Student: The target is an anti-sigma factor antagonist from Bdellovibrionales: MTKNIGIKIEDNGKAKVVSIEGLLDAPMASAVHERLYDVLEGDTSTLIFNLENLEYISSAGLRVLLYSAQKMQAKKGKTALCKLPKNVQRVLDISGLNTVFTIYPDVSEAIAAMA

The starting nanobody is: EVQLVESGGGLVQPGGSLRLSCTTSTSLFSIFVVGWYRQAPGKQRELVASIFDTGITLYADSMKGRFTISRDNARNTVFLEMNNLTTEDTAVYYCNAVIEVEPGDFEDYWGQGTQVTVSS

Where do they meet?

Tutor: On a mostly helical site. Numbering each chain sequentially, the binder's CDR1 touches target S59, L62, R63 and S95, while CDR2 covers target R63, L66, Q70, L97 and V100. CDR3 meets target S58, S59, L62, R90, V91 and I94. None of these binders has been made or tested; all structures and binding effects are predictions.

Student: Does I56W give the target a stronger partner than the starting sequence?

Tutor: No, a predicted equivalent. In CDR2, isoleucine touches target L66 and Q70, whereas tryptophan keeps only L66. The parent sequence, our best so far, changes only when a design improves on it.

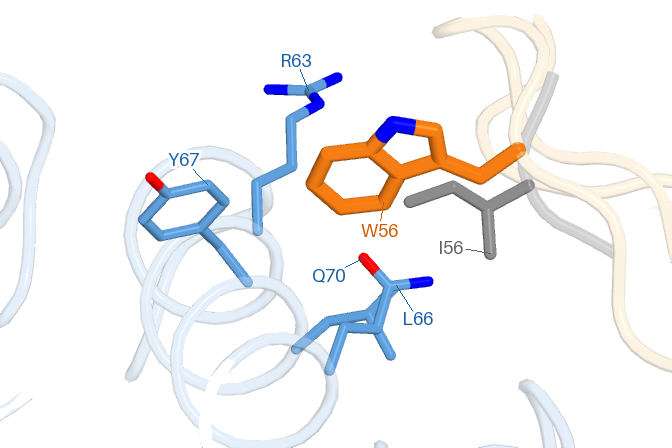
I56W beside target L66 and Q70, with the old side chain gray, the new one orange and target residues blue. Throughout, dashed lines are the polar contacts of just the one model drawn; the text counts only contacts that most of the models share.

Student: Does T54M reduce affinity?

Tutor: No, predicted affinity seems steady. This CDR2 residue still lies against target R63 and now reaches L66, without evident benefit.

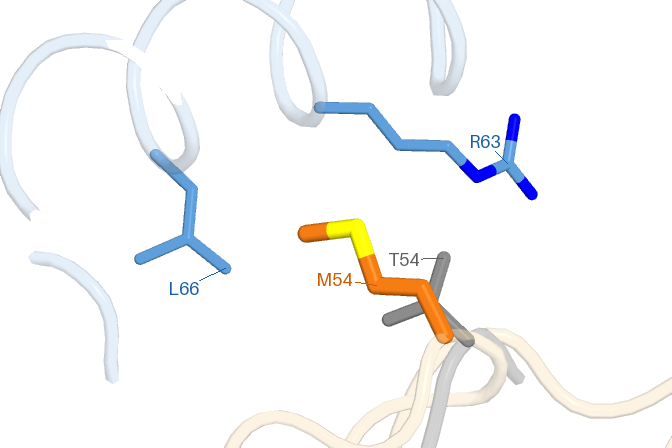
T54M beside target R63 and L66.

Student: Does T54R/F106Y enhance binding?

Tutor: No, modelled binding is essentially unaltered. In CDR3, tyrosine adds hydrogen bonds to the target backbone at I57, S58 and S59, but arginine puts a positive charge near target R63. The effects may cancel.

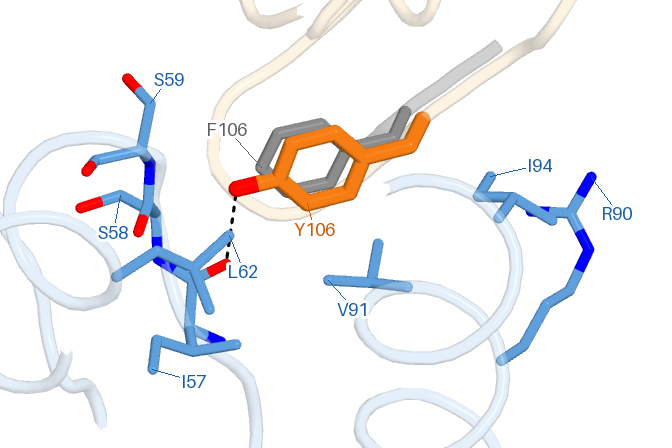
F106Y beside target I57, S58, S59 and V91.

Student: True or false: E100A would cost some binding.

Tutor: True, the predicted loss is large. The CDR3 glutamate hydrogen-bonds to both side chain and backbone of target S59. Alanine's methyl group can make neither bond, which probably explains the drop.

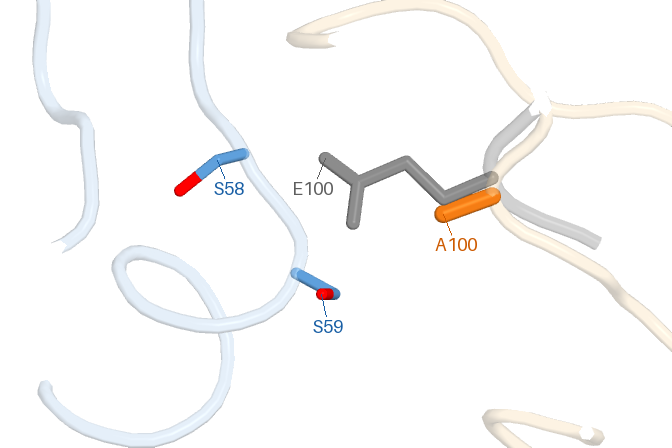
E100A beside target S58 and S59.

Student: Does G104S/D105W make a stronger partner than the parent sequence?

Tutor: No, a weaker one is predicted. Glycine only grazes the target's Y56–S58 loop; serine presses on Y56 and bonds to the I57 backbone. Binder residue 105 has no lasting contact either way. CDR3 may need glycine's flexibility, though either mutation could be responsible.

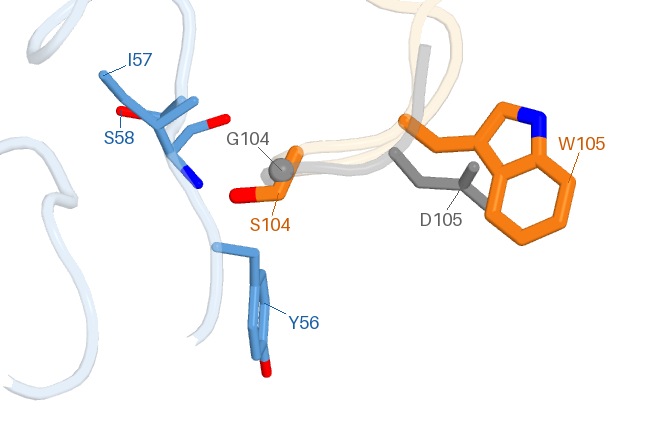
G104S/D105W beside target Y56, I57 and S58.

Student: Does F52Q/D108I reduce affinity?

Tutor: Yes, computed affinity decreases. In CDR2, glutamine keeps target L66 but loses L97, and neighbouring binder residues shed contacts too. In CDR3, residue 108 touches target I94 either way. Removing a ring from a hydrophobic patch is the likelier cause, but it isn't isolated.

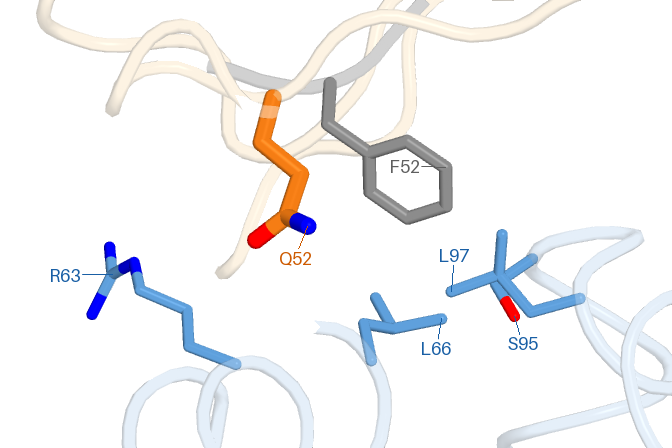
F52Q beside target L66 and L97.

Student: Does T54D/I99E enhance binding?

Tutor: No, predicted binding is about the same. Aspartate forms a salt bridge with target R63, binder residue 99 still makes no stable contact, and binder E100 slips off target S58. The charge pair brings no net gain here.

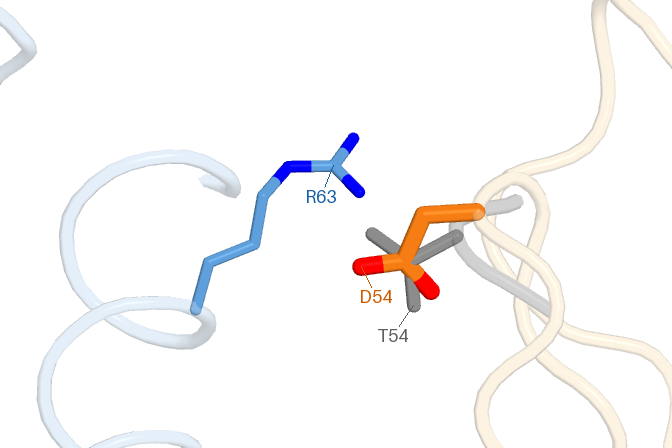
T54D beside target R63.

Student: True or false: T54W/F106Y would cost some binding.

Tutor: False; it gains predicted binding and becomes the parent sequence. Tryptophan spans target R63 and L66, where threonine meets only R63, although binder I56 loses its packing. Tyrosine again adds bonds to the target's I57–S59 backbone. Since T54R/F106Y is neutral, the choice at 54 matters, but tyrosine's own share is unclear.

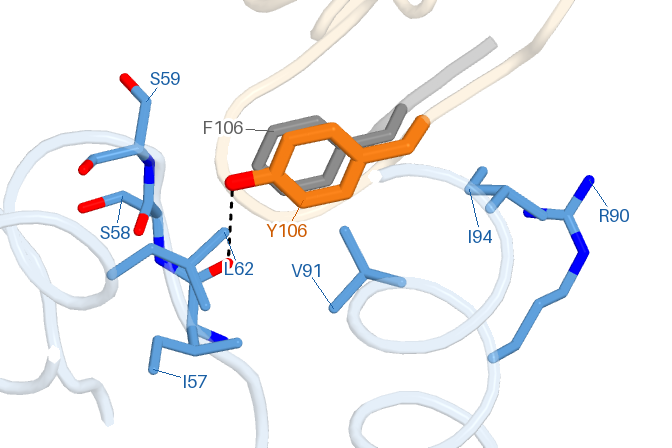
F106Y beside target I57, S58, S59 and L62.

Student: Could you check whether F32H/N96W makes a stronger partner?

Tutor: It makes a far weaker one in the prediction. In CDR1, histidine keeps phenylalanine's contacts with target S59 and L62. In CDR3, tryptophan rests on target I94 and S95, where asparagine only brushes I94. Binder Y106 loses target L62 and its bond to R90, so the added bulk may shift the binder.

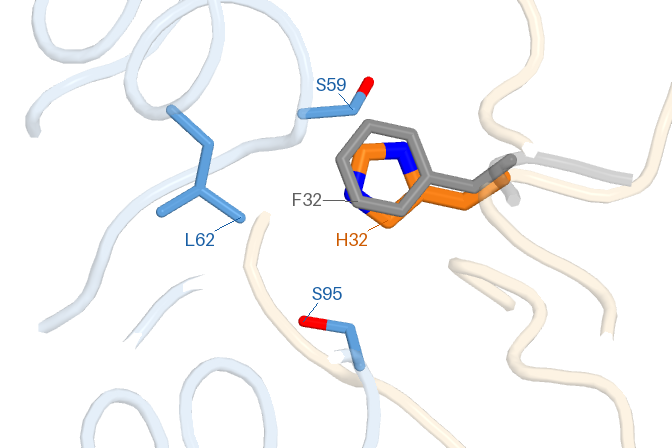
F32H beside target S59, L62 and S95.

Student: Does G104S alone reduce affinity?

Tutor: Yes, predicted affinity falls sharply. Serine gains target Y56 and a bond to the E55 backbone, but binder D53 loses its salt bridge to target R63, and binder W54 leaves target L66. Glycine may permit a loop shape that seats the whole interface.

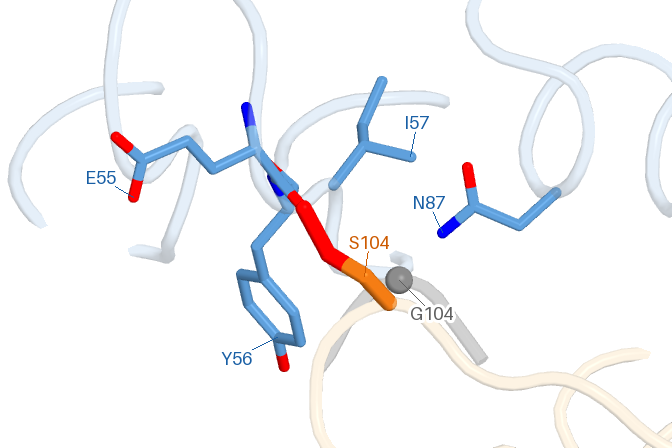
G104S beside target E55 and Y56, with the old binder laid onto the new pose.

Student: Does P103E/D108E enhance binding?

Tutor: Yes, it enhances modelled binding, and both mutations join the parent sequence. Proline touches target Y56; glutamate instead reaches target D25 and S58 and bonds to the A26 backbone, despite D25's like charge. Binder residue 108 stays on target I94. The new bond may help, but neither mutation is isolated.

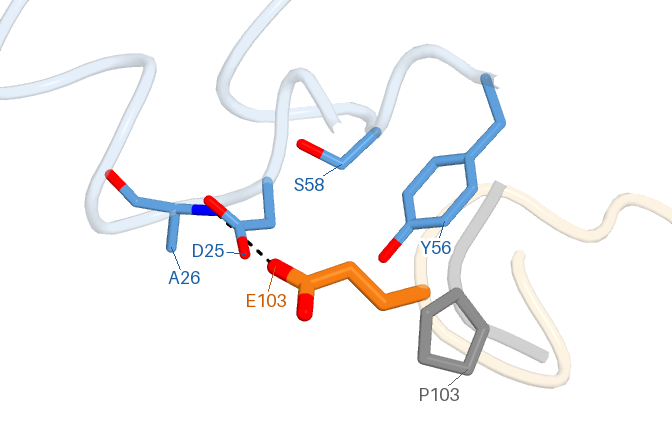
P103E beside target D25, A26, Y56 and S58.

Student: True or false: G104L/Y106G would cost some binding.

Tutor: True, a large loss is predicted. No reliable bound arrangement emerges, so the new contacts are unknown. Giving up both the flexible glycine and tyrosine's hydrogen bonds is a plausible cause.

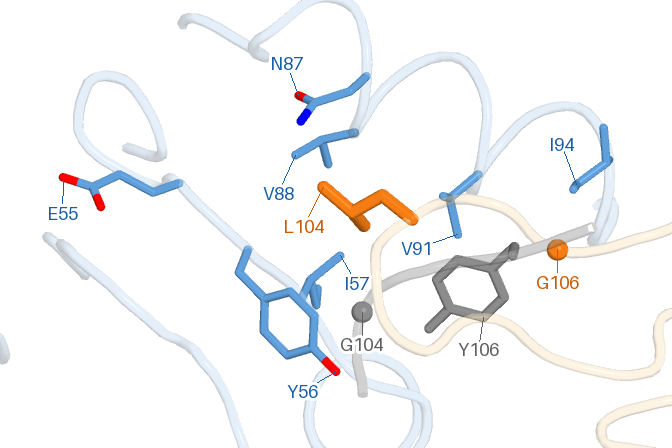
G104L/Y106G beside target Y56, I57 and V91.

Student: Does S50D/Y106R give the target a stronger partner?

Tutor: No, a much weaker one is expected, and its placement is too uncertain to read. In the parent sequence, CDR2's serine skims target S95 and the tyrosine lies on target V91. Charges may be hard to accommodate there.

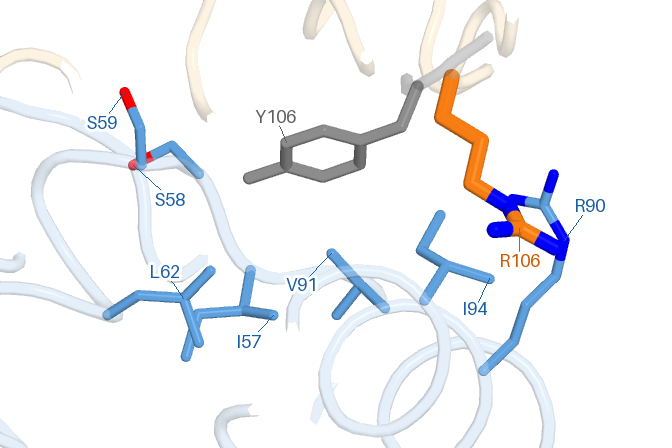
Y106R laid onto the earlier design's pose, beside target S58, R90 and V91.

Student: Does I56W reduce affinity in the current parent sequence?

Tutor: No, predicted affinity increases, and the mutation is kept. With binder W54 present, isoleucine hardly reaches target L66 and Q70, and tryptophan restores the L66 contact. The starting isoleucine already has that contact, perhaps explaining why the same mutation is neutral there.

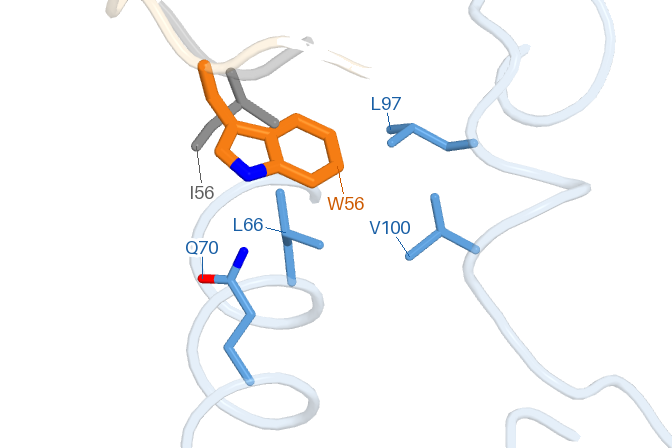
I56W beside target L66 and Q70.

Student: Does N96G/Y106L enhance binding?

Tutor: No, it greatly reduces computed binding. Leucine keeps target V91 but loses all of tyrosine's hydrogen bonds, while glycine gives up a faint contact with target I94. A new salt bridge from binder E108 to target R90 apparently cannot compensate.

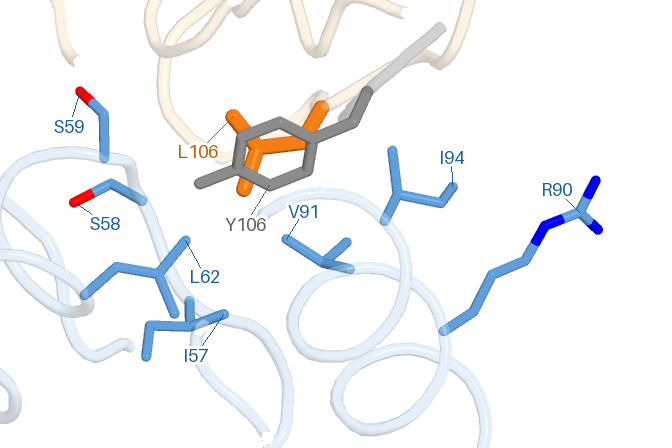
Y106L beside target I57, S58, S59 and V91.

Student: True or false: L58I/E103D would cost some binding.

Tutor: True, predicted binding drops. In CDR2, residue 58 trades target G96 for L97 and keeps V100. The shorter aspartate touches target Y56 instead of D25, A26 and S58. Lost reach may matter, though either mutation could contribute.

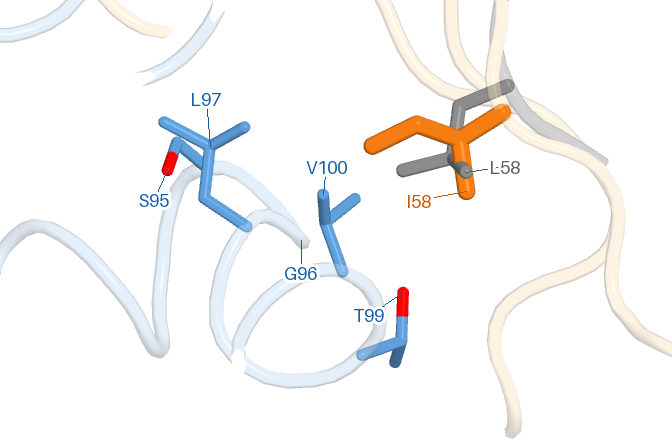
L58I beside target G96, L97 and V100.

Student: Does Y106M make a stronger partner?

Tutor: No, a far weaker one is predicted. Methionine retains target V91 and the backbone bond to R90, but has no hydroxyl for the target's I57–S59 backbone. Hydrophobic contact alone seems insufficient.

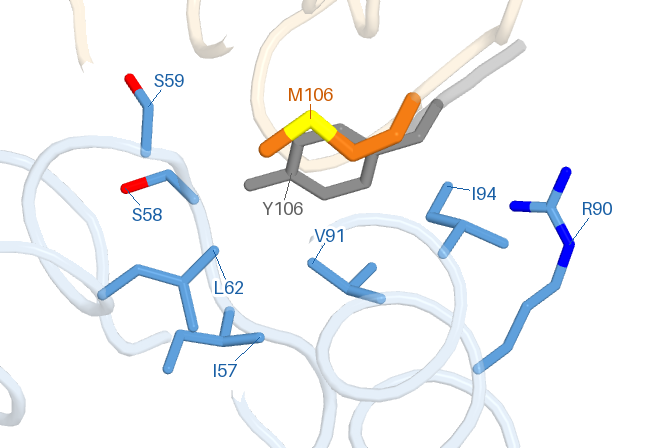
Y106M beside target S59, R90 and V91.

Student: Does E100D reduce affinity?

Tutor: Yes, modelled affinity decreases. Aspartate keeps the charge but, one carbon shorter, loses both bonds to target S59. Binder E103 also loses target D25 and A26. As with alanine, reach seems to be the problem.

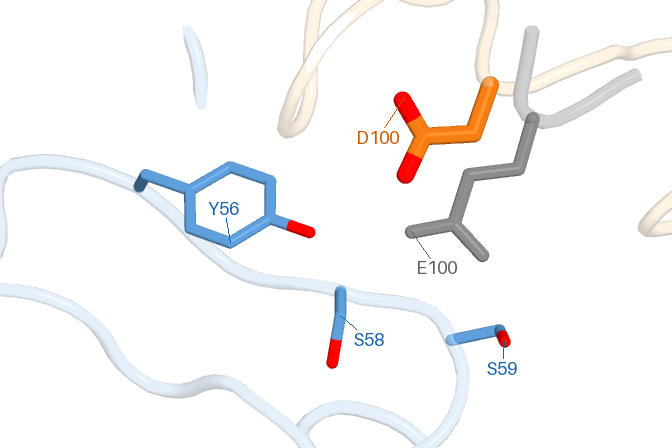
E100D beside target Y56, S58 and S59.

Student: Which design is best overall?

Tutor: T54W/I56W/P103E/F106Y/D108E, predicted to bind far better than the start, with a confidently modelled interface: EVQLVESGGGLVQPGGSLRLSCTTSTSLFSIFVVGWYRQAPGKQRELVASIFDWGWTLYADSMKGRFTISRDNARNTVFLEMNNLTTEDTAVYYCNAVIEVEEGDYEEYWGQGTQVTVSS

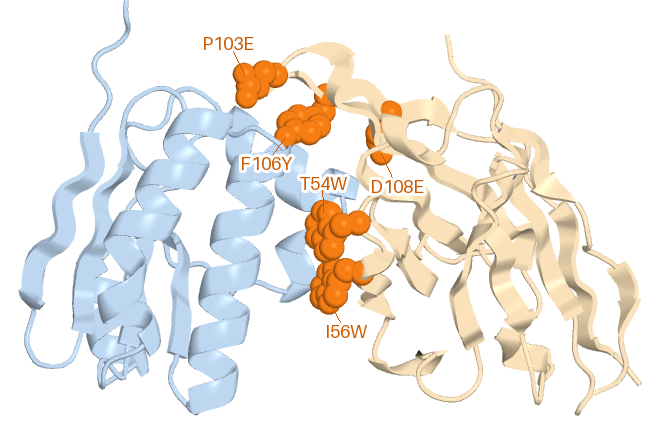
The final complex, with the target pale blue, the binder pale orange and side chains that differ from the start as orange spheres.

Student: What does this target want from a binder?

Tutor: The predictions favor hydrogen bonds from CDR3 to the target's I57–S59 stretch, supplied by tyrosine at binder position 106 and full-length glutamate at 100, with glycine kept at 104. Glutamates at binder 103 and 108 are favored as a pair. In CDR2, they favor large hydrophobic side chains: W54 and W56 over target L66, and probably F52 on target L97 and L58 on target V100.

They argue against shortening binder E100, replacing G104, or putting a non-aromatic residue at 106. Bulk at binder 96 and polar residues at 32 or 52 also look risky, though that evidence comes only from paired mutations. Extra contacts alone do not guarantee better predicted binding.